# Side-chain swaps in an antibody Fv against Phenylacetic acid degradation b

The target was Phenylacetic acid degradation b, from Bacillales.

Target sequence: MTAAQHRKTFDIFARVKRGDQLAHIGTVEAENEELAKVYASYTYDEEDWVEMVVVDRSELVWVRKPKWLFA

Starting Fv, numbered sequentially along its heavy (H:) and light (L:) chains: VH: QVQLVQSGAEVKKPGSSVKVSCKASGGNFNNALISWVRQAPGQGLEYLGEVIVFKGLANYNKKFKGRVTITADKSTSTAYMELSSLRSEDTAVYYCARRDYRRSPSSPVPHYWGQGTMVTVSS VL: DVVMTQSPLSLPVTLGQPASISCRSSQSLLSSSRPAFLNWFQQRPGQSPRRLIYKTSTRDSGVPDRFSGSGSGTDFTLKISRVEAEDVGVYYCMQRNHFPWTFGQGTKLEIK

Every structure and binding effect described here came from computational prediction, with nothing measured in the lab.

## H:Lys55Tyr and L:Arg34Tyr

The first mutant replaced two positive residues with tyrosine. H:Lys55 had rested against the target's Val38, while L:Arg34 had touched Val16 and Trp49 and formed a salt bridge with Glu47 (residues without a prefix always belong to the target).

The pair was predicted to improve binding, and this mutant became the incumbent, the design to beat and build on. H:Tyr55 reached Tyr42 as well as Val38. L:Tyr34 gave up the salt bridge but extended its packing to Arg15 and Ala23, and hydrogen-bonded to Asp20 and the Val16 backbone. The rings probably helped by covering more surface, though neither swap could be credited alone.

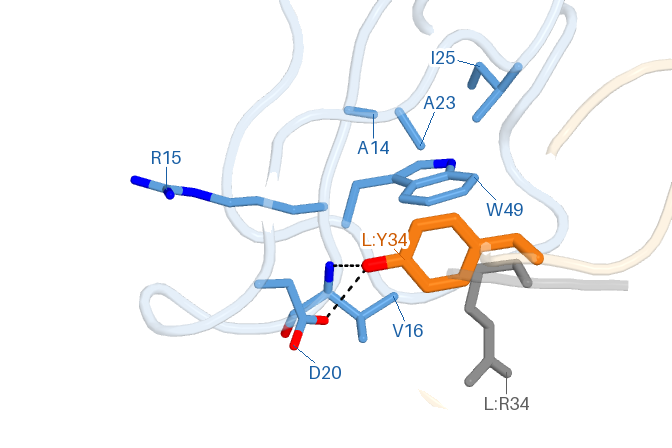
L:Arg34Tyr near Val16, Asp20 and Trp49, with the old side chain in gray, the new one in orange and target residues in blue. These views use one predicted model apiece and draw its polar contacts as dashes; some don't hold up in repeat predictions, and the text doesn't count them.

## H:Tyr101Arg

In the third heavy-chain loop, H:Tyr101 lay against Tyr42 and Asp45 and hydrogen-bonded to Ser41.

Arginine left predicted binding about the same, so the incumbent stayed. It still touched Tyr42 and formed a salt bridge with Asp45, but the Ser41 bond was gone. One polar interaction seemed to have paid for the other.

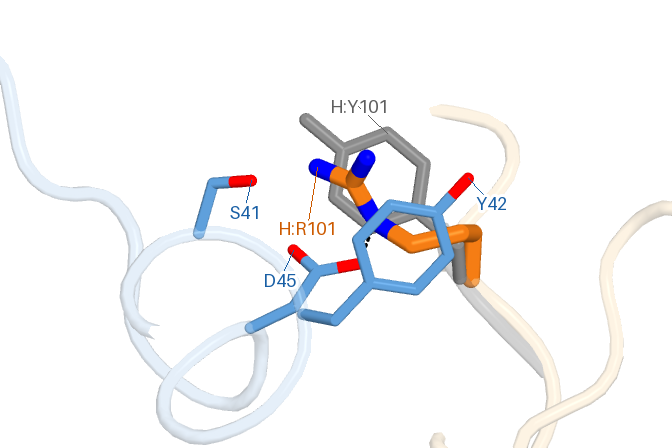
H:Tyr101Arg beside Ser41, Tyr42 and Asp45.

## H:Arg99Thr

This swap put threonine in place of H:Arg99, which hydrogen-bonded to the backbone of Tyr42 and Thr43 and paired with the charge of Glu46.

The mutant was a far poorer predicted binder and was dropped. It could not be placed reliably on the target, leaving no new contacts to inspect. Backbone carbonyls near the end of a helix and a neighboring glutamate suit a long, positive hydrogen-bond donor, and threonine presumably lacked both the reach and the charge for that site.

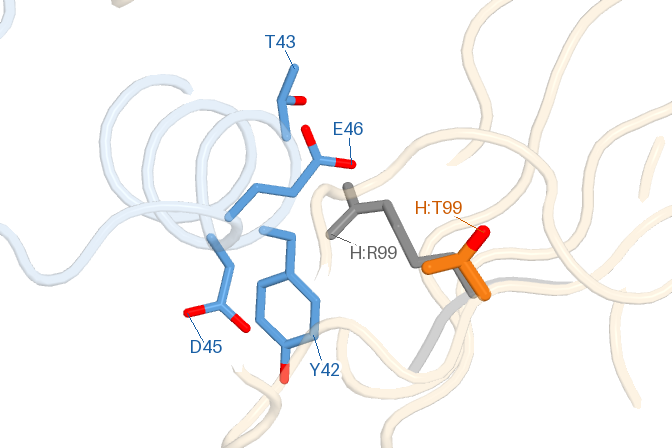
H:Arg99Thr, laid onto the incumbent's pose, with Tyr42, Thr43, Asp45 and Glu46.

## H:Asn59Asp

H:Asn59, here changed to aspartate, sat against Tyr39 and hydrogen-bonded to Arg7 and the Glu29 backbone.

The mutant scored about level with the incumbent and was not kept. Aspartate stayed on Tyr39 and made a salt bridge with Arg7. However, the Glu29 backbone bond disappeared, as did a salt bridge from H:Lys62 to Glu29 and a backbone bond from H:Ala58 to Arg7. Those losses may have cancelled the gain.

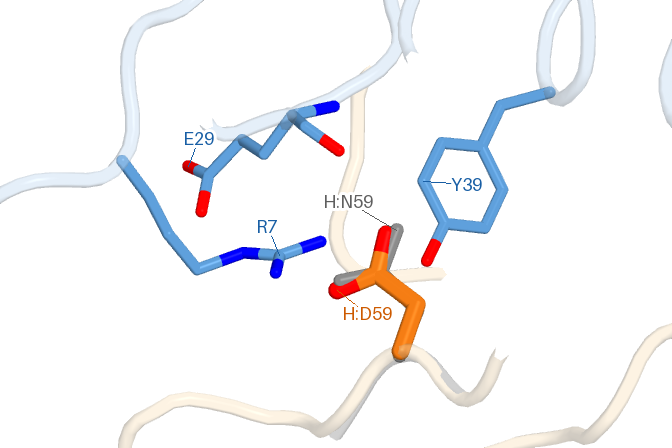
H:Asn59Asp among Arg7, Glu29 and Tyr39.

## L:Arg96Lys and L:Phe99Pro

Both swaps fell in the third light-chain loop. L:Arg96 hydrogen-bonded to the Thr43 backbone, used its own backbone to bond to Tyr44, and formed a salt bridge with Glu46. L:Phe99 touched Glu29 and made a backbone hydrogen bond to Thr27.

Together they gave a better predicted binder, and both were carried forward. Lysine preserved arginine's interactions and added packing against Thr43. Proline lost the hydrogen bond but lay along Thr27, Val28 and Glu29. Its compact ring may have fitted this strand more closely and stiffened the loop, although the lysine could also have contributed.

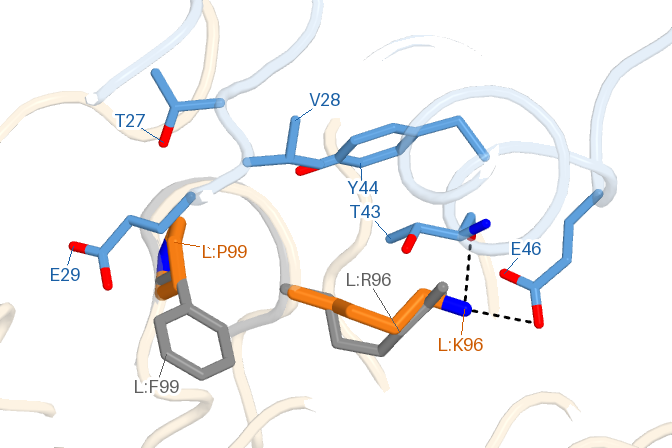
L:Arg96Lys and L:Phe99Pro with Thr27 to Glu29, Thr43, Tyr44 and Glu46.

## L:Leu30Pro

In the first light-chain loop, proline replaced L:Leu30, which leaned on Ile25.

This single swap was predicted to strengthen binding and joined the incumbent. Proline touched His24 as well as Ile25, and L:His98 gained a hydrogen bond to Thr27. Because proline restricts the backbone, it plausibly helped the light-chain loops settle against the target strand.

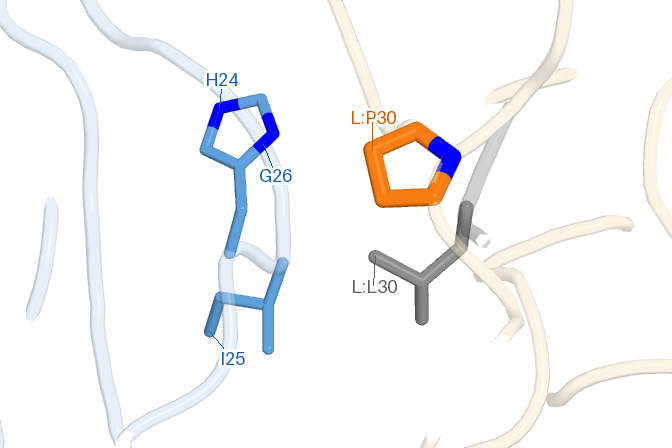
L:Leu30Pro next to His24, Ile25 and Gly26.

## L:His98Thr

L:His98 covered Gly26 and hydrogen-bonded to Thr27 before it was swapped for threonine.

Predicted binding hardly moved, and histidine was retained. The shorter threonine only grazed Thr27, which suggested that the histidine's contacts, including its recently formed hydrogen bond, were worth little by themselves.

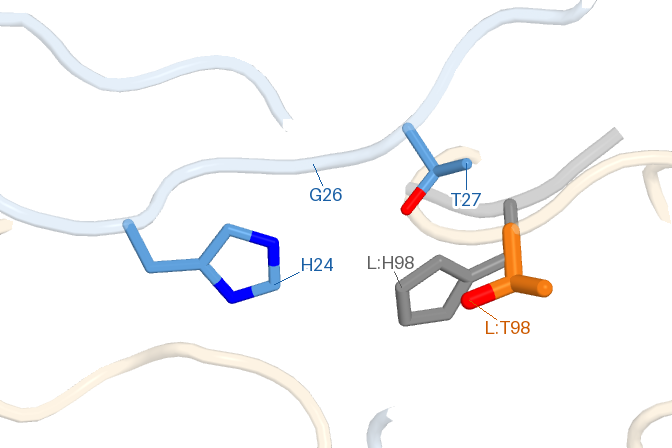
L:His98Thr near His24, Gly26 and Thr27.

## L:Lys55Arg and L:Pro99Lys

Arginine replaced L:Lys55, which lay against Glu46, bonded to its backbone and formed a salt bridge with Glu47. Lysine replaced L:Pro99 on the Thr27 to Glu29 strand.

This mutant scored far below the incumbent. L:Arg55 reproduced the old contacts, but L:Lys99 merely brushed Thr27. L:Pro30 also came away from His24 and Ile25, and H:Arg99 lost its bond to Thr43. A loosened fit along the strand was the likeliest explanation, though a cost from the bulkier arginine could not be excluded.

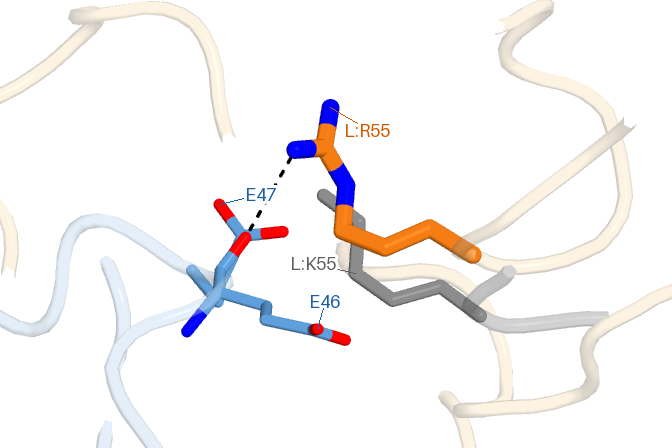
L:Lys55Arg facing Glu46 and Glu47.

## L:Tyr54Val and L:Asn97Phe

The framework residue L:Tyr54, which touched Glu46, became valine. Phenylalanine replaced L:Asn97, which hydrogen-bonded to the Ile25 backbone and, through its own backbone, to Thr27 and Tyr44.

The combination was predicted to impair binding. Valine made no lasting contact. Phenylalanine spread over His24, Ile25 and Gly26 and kept backbone bonding to Thr27, but lost the bonds to Ile25 and Tyr44. In the heavy chain, H:Arg99 and H:Arg102 lost polar links to Thr43 and Asp45, respectively. The added packing apparently could not repay the losses from the two swaps.

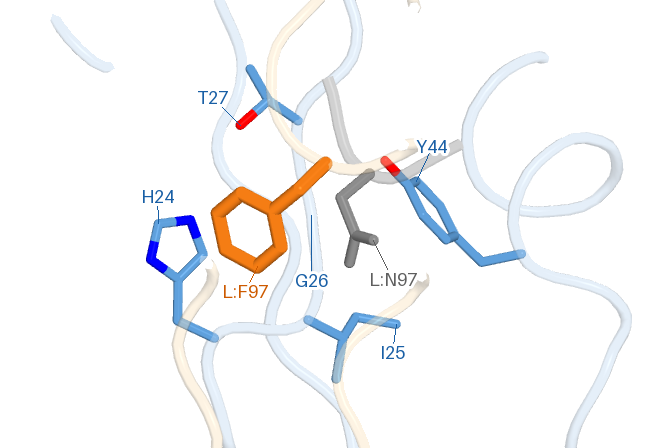
L:Asn97Phe with His24 to Thr27 and Tyr44.

## H:Ser106Asn

Asparagine was tried at H:Ser106, which hydrogen-bonded to Asp48 through both its backbone and its side chain.

The result was a near tie in predicted binding, so serine stayed. Only the backbone bond survived. The hydroxyl's bond probably added little, as is common where water can serve as an alternative partner.

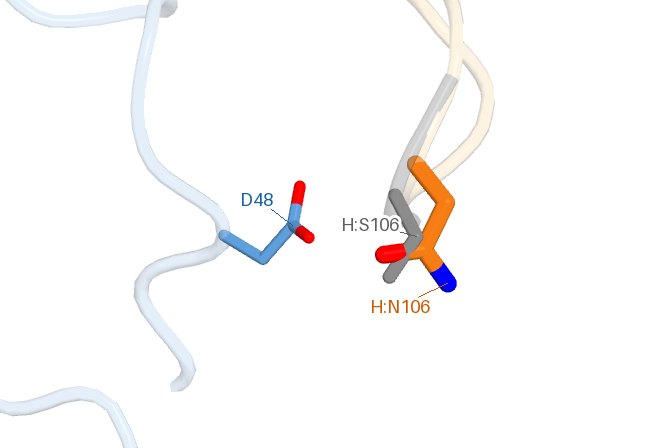
H:Ser106Asn beside Asp48.

## L:Ser33Ala

This swap removed the hydroxyl from L:Ser33, which made only glancing contact with Ala23.

It was predicted to be neutral for binding and was not adopted. Alanine skimmed Ala23 just as lightly, consistent with a hydroxyl that had no important partner on the target.

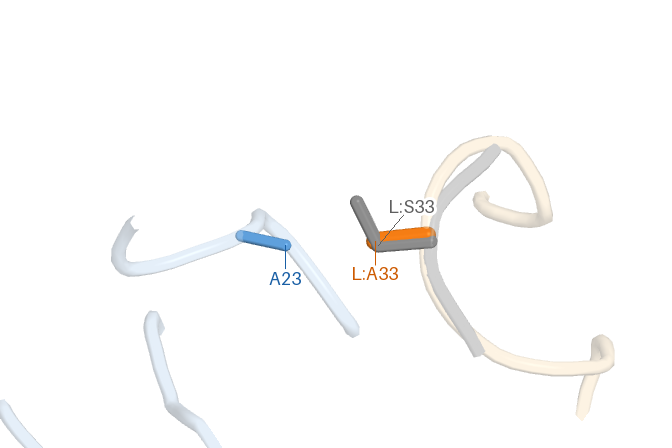
L:Ser33Ala beside Ala23.

## H:Tyr101Phe and L:Phe37Ser

H:Tyr101, bonded to Ser41 and resting on Tyr42 and Asp45, became phenylalanine. L:Phe37, nestled among Ile25, Tyr44 and Trp49, became serine.

The mutant scored roughly even with the incumbent, which remained in place. H:Phe101 kept the packing without the hydrogen bond, while L:Ser37 scarcely reached Tyr44 and Glu46. H:Arg99 also lost its hold on Thr43 and Glu46. The contacts did not explain why so much could be lost at so little cost.

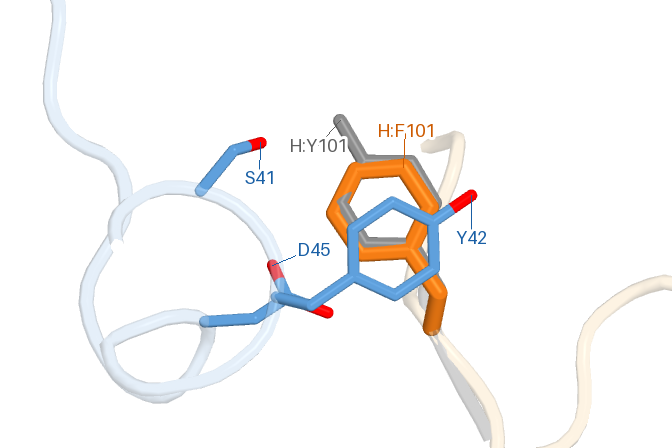
H:Tyr101Phe with Ser41, Tyr42 and Asp45.

## L:Ser33Arg and L:Tyr54His

Here arginine replaced L:Ser33, at the fringe of Ala23, and histidine replaced L:Tyr54, against Glu46.

Predicted binding was essentially unchanged, and neither swap was kept. Arginine lay against Ala23 and Asp20 and formed a salt bridge with the latter, whereas histidine had no consistent contact. The gain and loss may have balanced, or both may have been small.

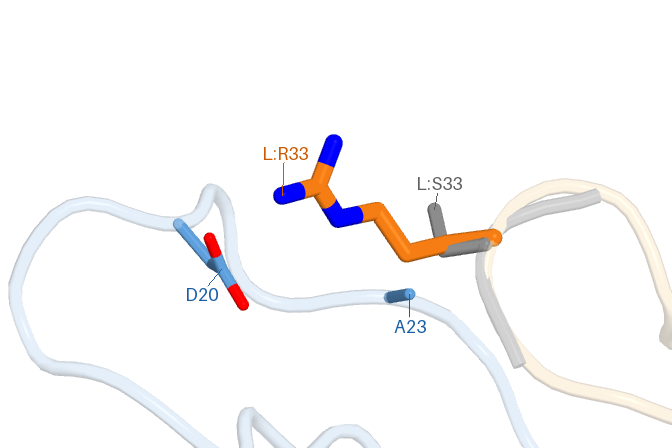
L:Ser33Arg near Asp20 and Ala23.

## H:Glu50Thr and L:Pro99Arg

H:Glu50, which only just reached Thr43, became threonine. L:Pro99, lying along Thr27 to Glu29, became arginine.

The result was a poorer predicted binder. Threonine had no stable contact, while arginine kept the strand packing and added a salt bridge with Glu29. Elsewhere, L:Tyr34 lost its contact with Arg15 and its hydrogen bonds to Val16 and Asp20. Either swap might have shifted the Fv enough to outweigh the new charge pair.

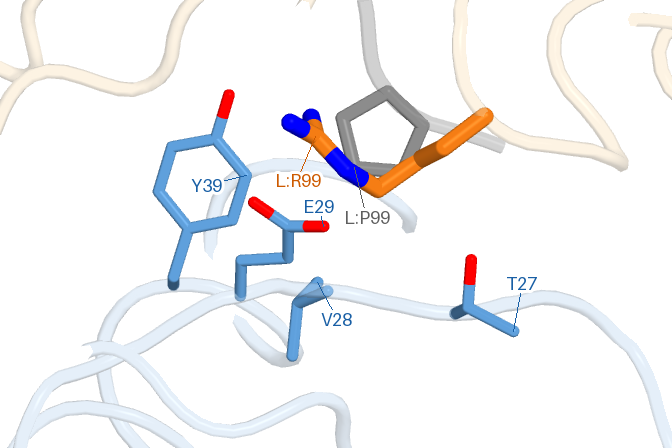
L:Pro99Arg with Thr27, Val28, Glu29 and Tyr39.

## H:Phe54Leu

In the second heavy-chain loop, leucine replaced H:Phe54, whose only contact was a faint one with Tyr42.

The swap was predicted to weaken binding. Leucine touched Tyr42 just as faintly, so the contacts offered no explanation. The ring may have supported the loop that presented H:Ile52 and H:Tyr55 to the target helix.

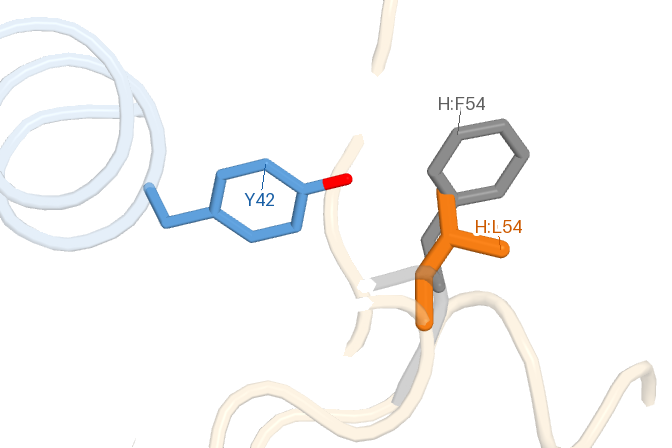
H:Phe54Leu near Tyr42.

## L:Tyr34Arg and L:Pro99Tyr

L:Tyr34, which touched Arg15, Val16, Ala23 and Trp49 and bonded to Asp20 and the Val16 backbone, went back to arginine. L:Pro99, on Thr27 to Glu29, became tyrosine.

This pair scored below the incumbent. Arginine recovered its Glu47 salt bridge but lost the hydrogen bonds and covered only Val16 and Trp49. L:Tyr99 behaved like the starting phenylalanine, touching Glu29 and bonding to Thr27 through its backbone. Narrower packing at both sites was a plausible cause, with the share of each unknown.

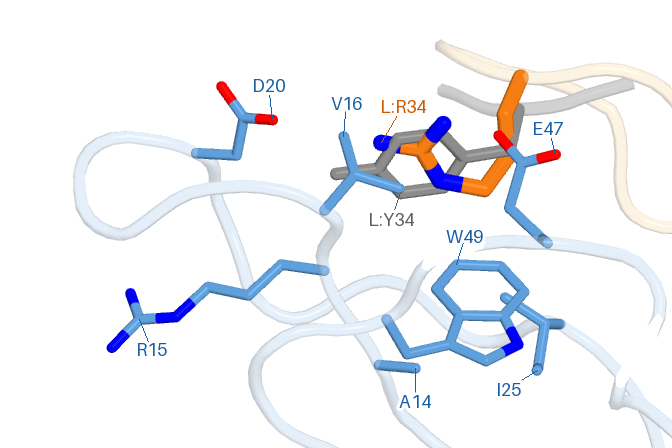
L:Tyr34Arg among Arg15, Val16, Asp20, Glu47 and Trp49.

## L:Phe37Leu and L:Lys55Phe

Leucine replaced L:Phe37 among Ile25, Tyr44 and Trp49. Phenylalanine replaced L:Lys55, the partner of the Glu46 backbone and the Glu47 side chain.

The swaps were predicted to impair binding severely. Leucine touched only Tyr44. L:Phe55 lay against Glu47 and Trp49 with none of lysine's polar bonds, and H:Arg102 lost its salt bridge with Asp45. Since serine had been tolerated in place of L:Phe37 in another pairing, suspicion fell mainly on removing a positive charge beside the acidic loop, although that swap was never tested alone.

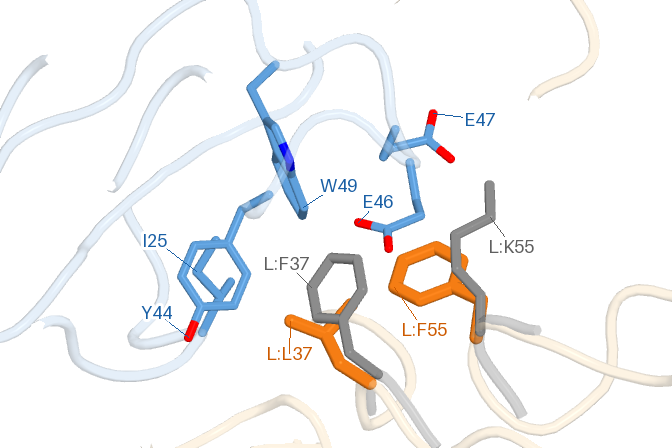
L:Phe37Leu and L:Lys55Phe with Ile25, Tyr44, Glu46, Glu47 and Trp49.

## The final design and what the target wanted

The best design was the incumbent established by L:Leu30Pro, which also carried H:Lys55Tyr, L:Arg34Tyr, L:Arg96Lys and L:Phe99Pro. It was a far better predicted binder than the start, with an interface modelled at moderate confidence.

Final sequence: VH: QVQLVQSGAEVKKPGSSVKVSCKASGGNFNNALISWVRQAPGQGLEYLGEVIVFYGLANYNKKFKGRVTITADKSTSTAYMELSSLRSEDTAVYYCARRDYRRSPSSPVPHYWGQGTMVTVSS VL: DVVMTQSPLSLPVTLGQPASISCRSSQSLPSSSYPAFLNWFQQRPGQSPRRLIYKTSTRDSGVPDRFSGSGSGTDFTLKISRVEAEDVGVYYCMQKNHPPWTFGQGTKLEIK

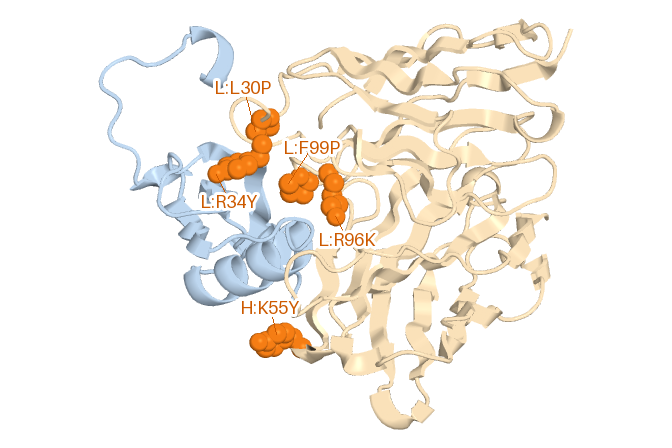
The whole final complex, with the target in pale blue, the binder in pale orange and side chains that differ from the start as orange spheres.

The predictions favored long, positive side chains around the acidic loop from Asp45 to Asp48 and the helix end before it, supplied by H:Arg99, H:Arg102, L:Lys55 and L:Lys96. The evidence was most direct for H:Arg99.

On the helix face bearing Val38, Tyr39 and Tyr42, the best model used hydrophobic and aromatic residues: H:Leu33, H:Ile52, H:Tyr55 and H:Leu57, with H:Phe54 preferred over leucine. Along the strand from His24 to Glu29, the predictions favored compact L:Pro30 and L:Pro99 alongside hydrogen bonding from L:Asn97. Near Val16 and Asp20, they favored designs with the ring and hydroxyl of L:Tyr34. Of these light-chain preferences, only L:Pro30 was tested in isolation.

The predictions argued against removing positive charge beside the acidic loop, and against bulky replacements for L:Asn97 or L:Pro99. They also gave little reason to chase extra salt bridges, since mutants that gained one at the swapped position while losing other contacts scored no better than the incumbent.